# Reading the interface between a minibinder and a head-tail adaptor protein

The starting design is an 80-residue minibinder that rests its second and fourth helices against strands and loops of its target, a head-tail adaptor protein from Erysipelotrichaceae.

Target sequence, possibly one domain of the protein: MEGEVPVRYDTRVELIHQEPGAYDPLTGNYADAVEVSKTVWADVTDTGLQEKALIGGKAGEDSRTVRLQQKPDFQFEKVCIDGKLYQIDTVRRYRIRETLYVSRVST

Starting binder: GPYIDYIMRKVIERIANGERAALWLNAVRALDKLSKKELEYYYKMFDDAKNDLKKKGAPERKLMKLDVMLDNIQEAIDEQ

In silico complex, binder last:
């Protein structure tokens, strides 16, 4: 088991993009959506009560703060952490880095 | 441009309605493409929206989401 690094970018997260399925004008239906994902290393912490109040998170929600070392060049709408799906509540941008405030999607 | 204007107004609308949307990331990424003059324009747009929601008694969490976007826009202005 590798030792922990002092910098806490040690969690694998999946950045998930959903492409809508093709529309079929003959049936009026859409094909199934396609998911594409990219795995990145991130720092993931539980969003604390002070941070929830600051970013407007809901009390009692499973909320995470996902810190990325670089802005991903990848369009995404959802994040998967430890097999759990999260939606993006807000994004704080910095010069090089990005922080995602995410909350658990109901299964 | 009119596409970016649409995205920014849609983000405001969805915050006001309590919705969560992928357009949030699109709006933040658009800030890297805007001139300082355009950034100042969108700063005012979000600030006006915040003041309007505040007058209507919107929950603090909605106002804070607008504050996050105002901070993002200000950071982009400062990078110019």
């Amino acid at each position: 088991m590798e030792g922990e690094v002092p910098v806490r970018y040690d969690t694998r997260v999946e950045l998930i993009h959903q492409e809508p399925g093709a529309y079929d004008p003959l049936t009026g239906n859409y094909a199934d959506a396609v998911e594409v994902s990219k795995t990145v290393w991130a720092d993931v912490t539980d969003t604390g009560l002070q941070e929830k109040a600051l970013i407007g998170g809901k009390a009692g929600e499973d909320s995470r703060t996902v810190r990325l070392q670089q802005k991903p060049d990848f369009q995404f709408e959802k994040v998967c952490i430890d097999g759990k799906l999260y939606q993006i509540d807000t994004v704080r941008r910095y010069r090089i880095r990005e922080t995602l405030y995410v909350s658990r999607v109901s299964t | 441009g009119p596409y970016i204007d649409y995205i920014m107004r849609k983000v405001i609308e969805r915050i006001a309605n309590g919705e969560r949307a992928a357009l949030w990331l699109n709006a933040v990424r658009a800030l890297d493409k805007l001139s300082k003059k355009e950034l100042e324009y969108y700063y005012k747009m979000f600030d006006d929206a915040k003041n309007d929601l505040k007058k209507k008694g919107a929950p603090e969490r909605k106002l804070m989401k607008l504050d996050v976007m105002l901070d993002n826009i200000q950071e982009a202005i400062d990078e110019q």

Binder W24, L25 and V28 pack around target V91. Binder R20, in the loop before helix 2, pairs with target E61 and D89, while helix 4 runs from target L54 to R95.

All structures and changes in binding come from a computer model, not from experiment. Each variant is compared with the baseline, the best design up to that point.

## Along the two helices

What happens when the binder carries D32W and M64V together?

Prediction: The pair is expected to reduce affinity sharply. Binder D32 forms salt bridges with target K71 and R93, and M64 packs against target A53 and L54. Tryptophan cannot replace that charge pairing, and valine has less reach. The variant has no reliable pose, and neither edit can be blamed alone.

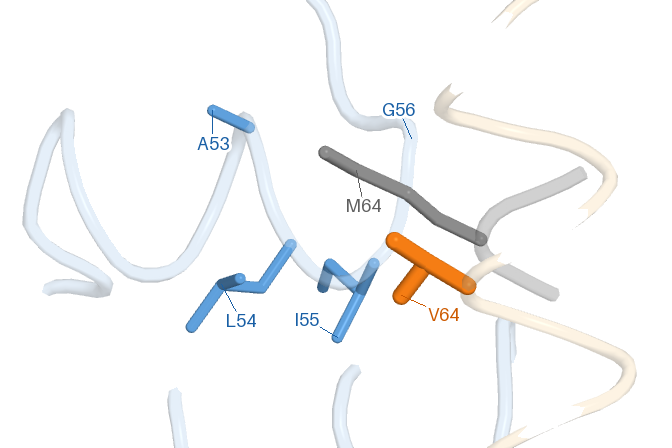
M64V beside target A53, L54, I55 and G56, with the old side chain gray, the new one orange and target residues blue. Here and below, any dashes link polar atoms that lie close in one sampled model; the text counts only contacts that most of the models share.

How does E79N fare near the end of helix 4?

Prediction: It is strongly disfavored by the calculation. Binder E79 pairs with target R93 and lies against R95. Asparagine is shorter and uncharged, and the model no longer places the binder with confidence, suggesting that this basic patch needs an acidic partner.

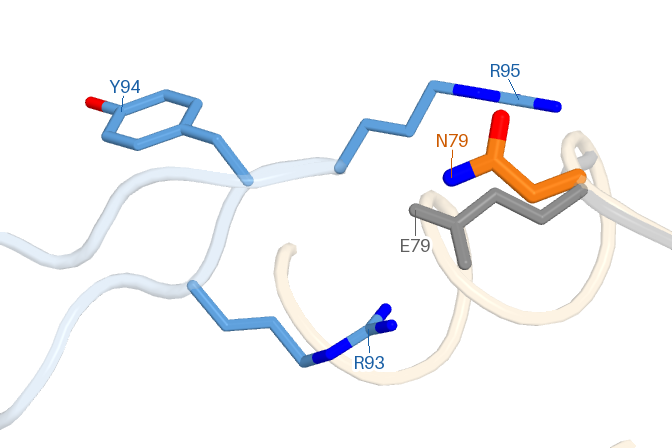
E79N overlaid on the baseline pose, near target R93, Y94 and R95.

What follows from combining L25V with A76W?

Prediction: The result is a large predicted loss. Binder L25 packs against target F76 and V91, while A76 only grazes target R93. Valine may leave a gap, or tryptophan may crowd the arginine, but with two edits and no dependable pose the cause stays open.

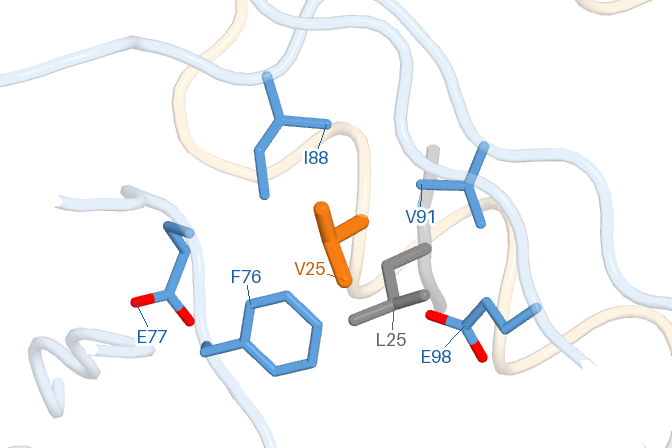
L25V among target F76, E77, I88, V91 and E98.

What is the effect of R29I with N72F?

Prediction: Together they are expected to hurt badly. Binder R29 hydrogen-bonds to the backbone of target P72 and pairs with E98. Binder N72 hydrogen-bonds to the backbone of target V91 and R93. Neither nonpolar replacement can make those side-chain bonds, which may explain why no trustworthy pose emerges, though their shares cannot be separated.

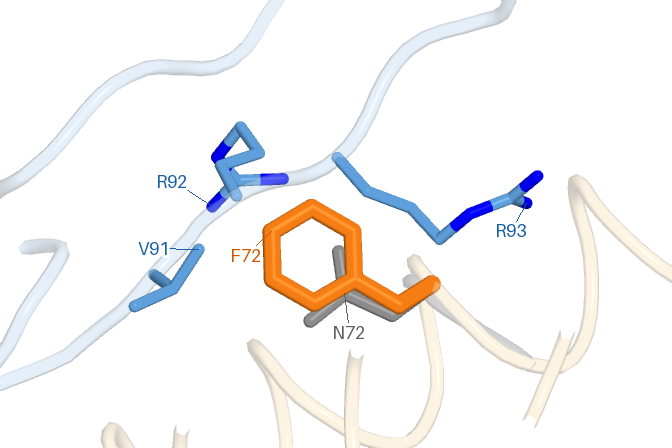
N72F overlaid on the baseline pose, beside target V91, R92 and R93.

## Helix 2 and the loop before it

What does L25M do on its own?

Prediction: It is predicted to be neutral, so leucine stays. Methionine keeps the packing against target F76 and V91 and also reaches I88, while binder V28 loses touch with target R93. This hydrophobic patch seems to accept either side chain.

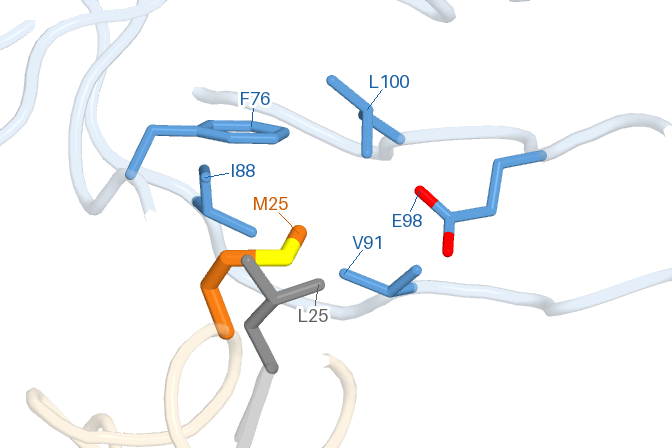
M25 and the original leucine among target F76, I88, V91, E98 and L100.

How does the interface respond to A21G?

Prediction: The edit brings a predicted gain and enters the baseline. Binder A21 has no steady target contact, and glycine just brushes target I88. Target R92 also trades its salt bridge with binder D71 for one with binder E75 and a hydrogen bond with binder N72. Removing the methyl group may let the loop settle closer to the target strand.

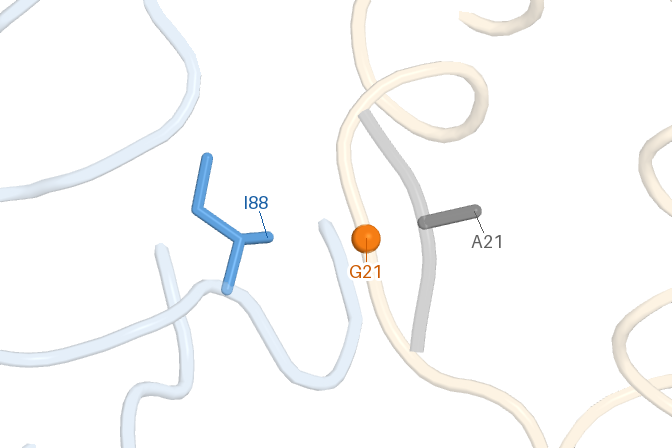
A21G next to target I88.

What comes of pairing R20F with R61Q?

Prediction: Affinity is expected to stay about the same, and neither edit is kept. Binder F20 packs on target Q87, D89 and S103 but gives up arginine's salt bridges. Binder Q61 adds a hydrogen bond to the backbone of target G56 and packs on K58, while binder K65 now pairs with target D89. These gains may offset the lost charge pairing.

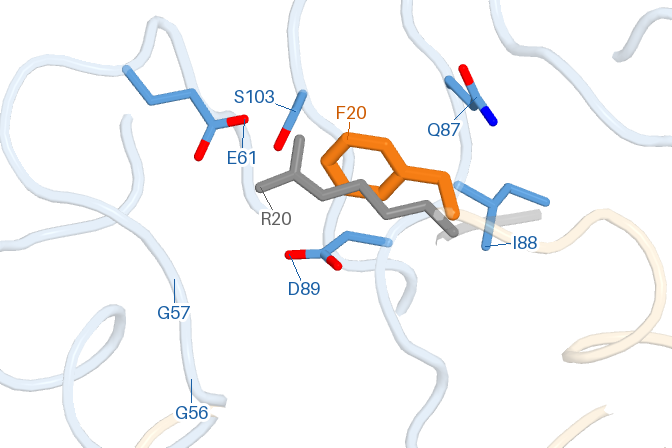
R20F near target E61, Q87, D89 and S103.

Where do W24Y and N26Y leave the design?

Prediction: The pair is expected to enhance affinity, and both edits are carried forward. Binder W24 packs on target T90 and hydrogen-bonds to the backbone of D89, whereas Y24 only skims them. Binder N26 hardly meets target Q75 in this baseline, but Y26 packs against and hydrogen-bonds to both Q75 and E77. A ring tipped with a hydroxyl plausibly suits that polar surface, although neither edit is tested alone.

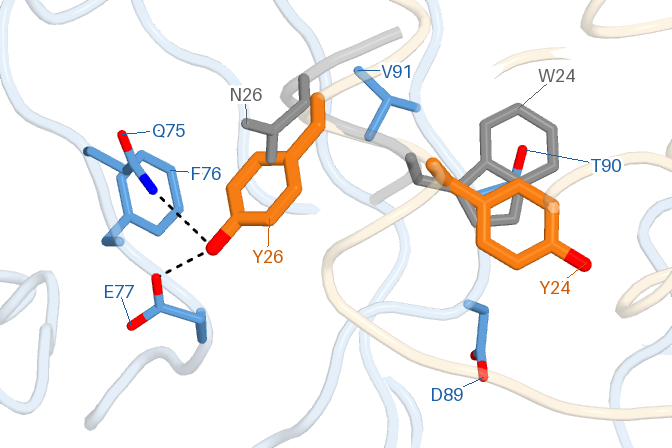
W24Y and N26Y with target Q75, F76, E77, D89, T90 and V91.

## Polar contacts along the target strands

What happens when N72D swaps an amide for an acid?

Prediction: The edit is predicted to be strongly deleterious. Aspartate packs on target R92 and R93 and keeps the hydrogen bond to the R93 backbone, but loses the one to V91. Asparagine can both donate and accept hydrogen bonds, while charged aspartate only accepts. The nearby arginines apparently do not compensate.

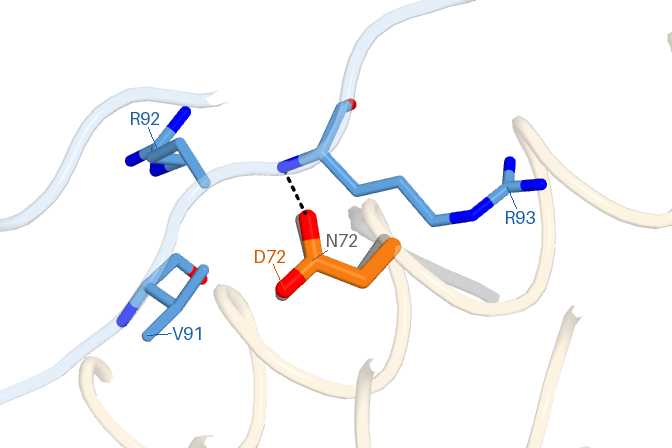
N72D against target V91, R92 and R93.

How does R20Q compare with the baseline?

Prediction: It is a predicted loss. Glutamine packs on target Q87 and hydrogen-bonds to D89, but the salt bridges to E61 and D89 disappear. So does the backbone hydrogen bond that binder G21 makes with target I88 in this baseline. Lost charge may matter here, yet the neutral variant containing F20 suggests that other contacts can make up for it.

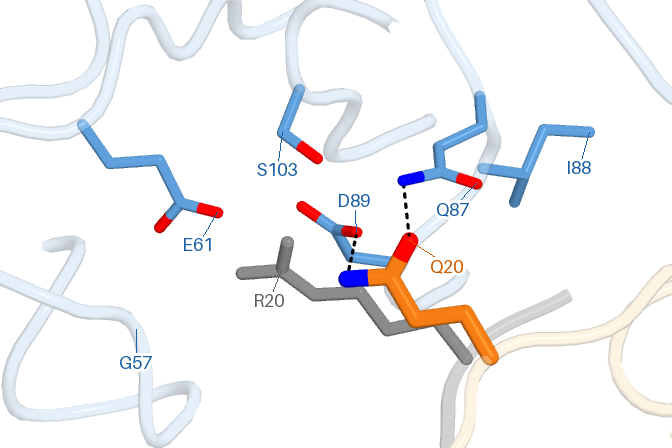
R20Q near target E61, Q87, I88, D89 and S103.

## Helix 4 and the neighboring side chains

What does M64T change?

Prediction: It is favored by the calculation and joins the baseline. Threonine packs on target L54, as methionine does. Elsewhere, binder Y24 gains packing on target V91 and binder V68 on target T90, while a few contacts lapse, including the salt bridge from binder D71 to target R92. A compact side chain may let the helices seat differently, though the earlier variant with similarly sized V64 and W32 offers no confirmation.

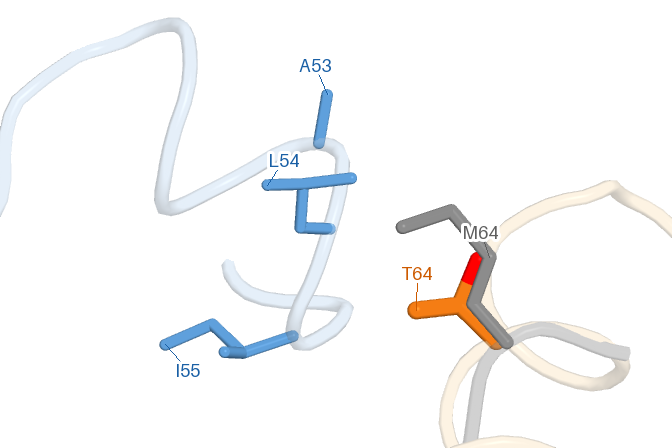
M64T beside target A53, L54 and I55.

What is the effect of adding a hydroxyl through A76S?

Prediction: The edit is expected to hurt. Alanine and serine both make only glancing contact with target R93, so the contacts do not explain the result. Serine's weaker tendency to form a helix is one possibility.

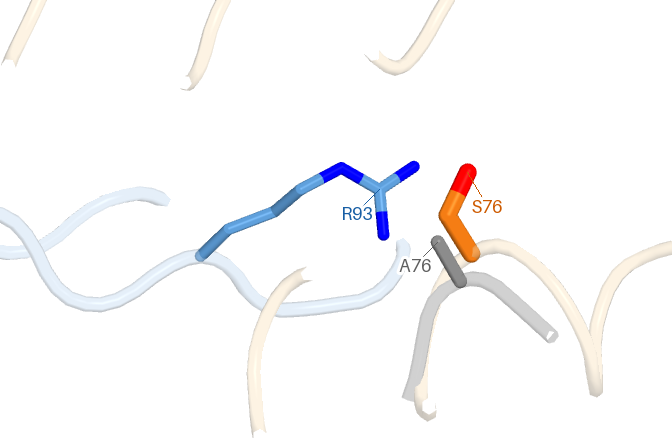
A76S next to target R93.

How does the design respond to R29K?

Prediction: The calculation finds little difference, and arginine is retained. Lysine preserves both the hydrogen bond to the backbone of target P72 and the salt bridge with E98. A long, positively charged side chain appears sufficient here.

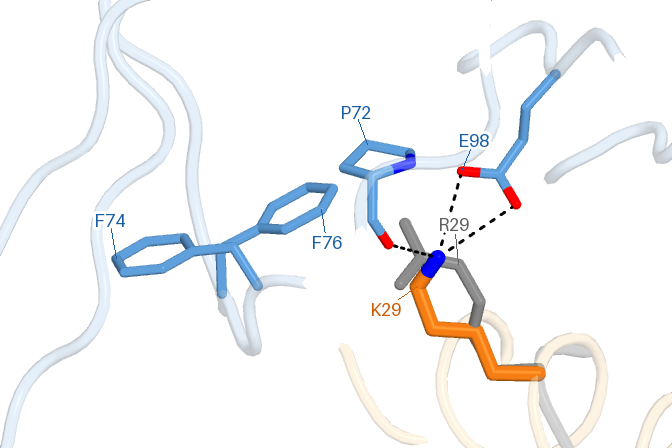
R29K among target P72, F74, F76 and E98.

What follows from K65M?

Prediction: Affinity is expected to fall steeply. Binder K65 lightly touches target I55, G56, D89 and T90. Methionine packs on I55 and T90, but binder Y24 loses its packing on target V91, and binder V68 on target T90. Removing a positive charge near target D89 may also cost something, so added hydrophobic contact is no guarantee of improvement.

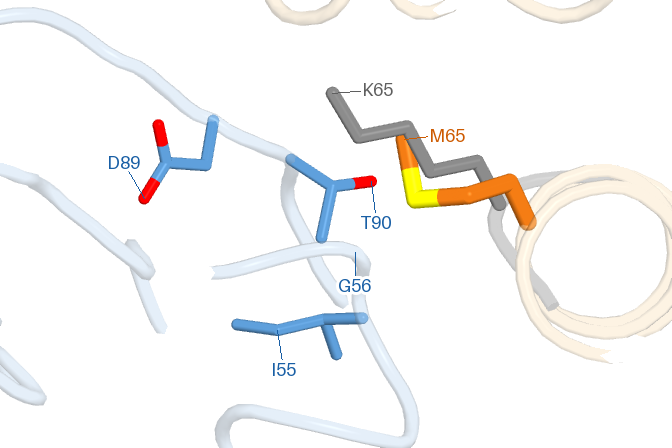
K65M near target I55, G56, D89 and T90.

How does T64F fare?

Prediction: It is heavily disfavored by the calculation. Phenylalanine still packs on target L54, but distant contacts break: binder G21 and R29 lose their hydrogen bonds to the backbone of target I88 and P72, and binder D32 loses its salt bridge with target K71. Binder R29 also comes close to the like-charged target R93. The bulky ring may shift the whole binder.

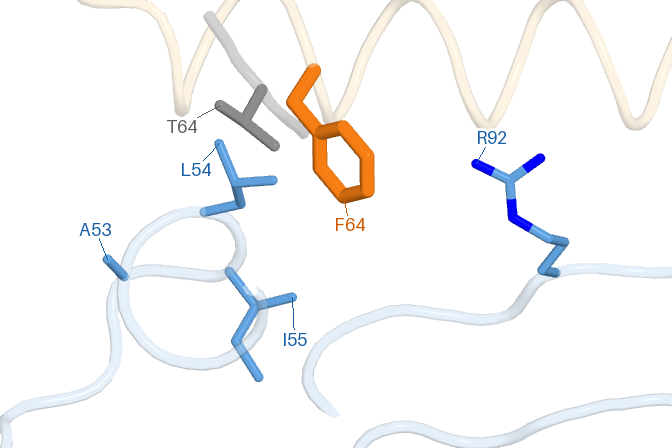
T64F beside target A53, L54, I55 and R92.

What does lengthening the amide with N72Q do?

Prediction: A large predicted loss follows. Glutamine still hydrogen-bonds to the backbone of target V91 and R93, but loses the hydrogen bond to R92 and the packing on R93. Binder Y24, Y26 and V68 also lose packing. The extra methylene may preserve the backbone bonds only by displacing the binder, so length seems to matter along with chemistry.

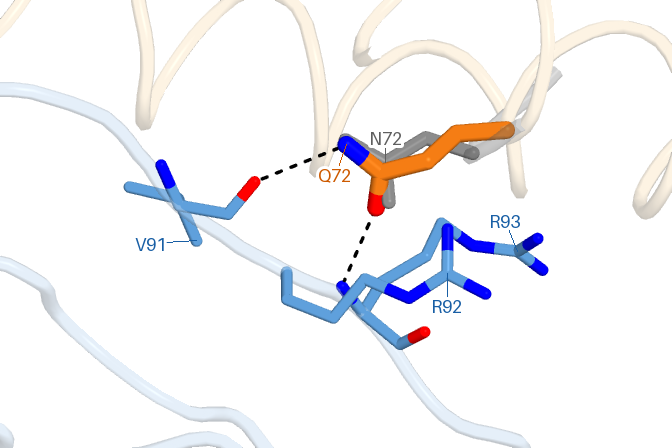
N72Q against target V91, R92 and R93.

## The assembled interface

The best design carries A21G, W24Y, N26Y and M64T. It is predicted to bind far better than the start, and its interface is modelled with confidence.

Final binder: GPYIDYIMRKVIERIANGERGALYLYAVRALDKLSKKELEYYYKMFDDAKNDLKKKGAPERKLTKLDVMLDNIQEAIDEQ

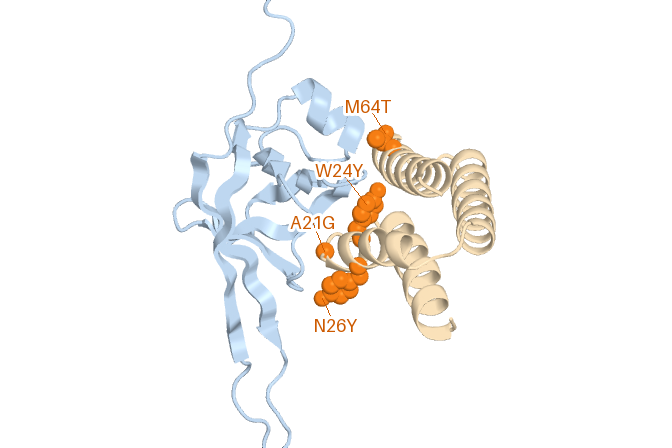
The final complex, with the target pale blue, the binder pale orange and the side chains that differ from the start as orange spheres.

## What this target wants from a binder

The predictions favor asparagine at binder position 72, matched in length and hydrogen bonding to the backbone of target V91 and R93. Around it, they favor complementary charges: binder E79 and D32 toward target R93 and K71, arginine or lysine at binder 29 toward target E98, and binder R20 toward target E61 and D89. The evidence for D32 comes only from its contacts and a double edit.

For packing, the calculation accepts leucine or methionine at binder 25 against target F76 and V91. It favors tyrosines at 24 and 26 as a pair, the latter reaching target Q75 and E77. It also prefers small residues at two binder sites: glycine at 21, beside the backbone of target I88, and threonine at 64, against target L54.

In the binder, the predictions argue against altering N72, neutralizing E79, or introducing glutamine at 20, phenylalanine at 64, methionine at 65 or serine at 76. A new local contact appears useful only when the rest of the interface can stay well seated.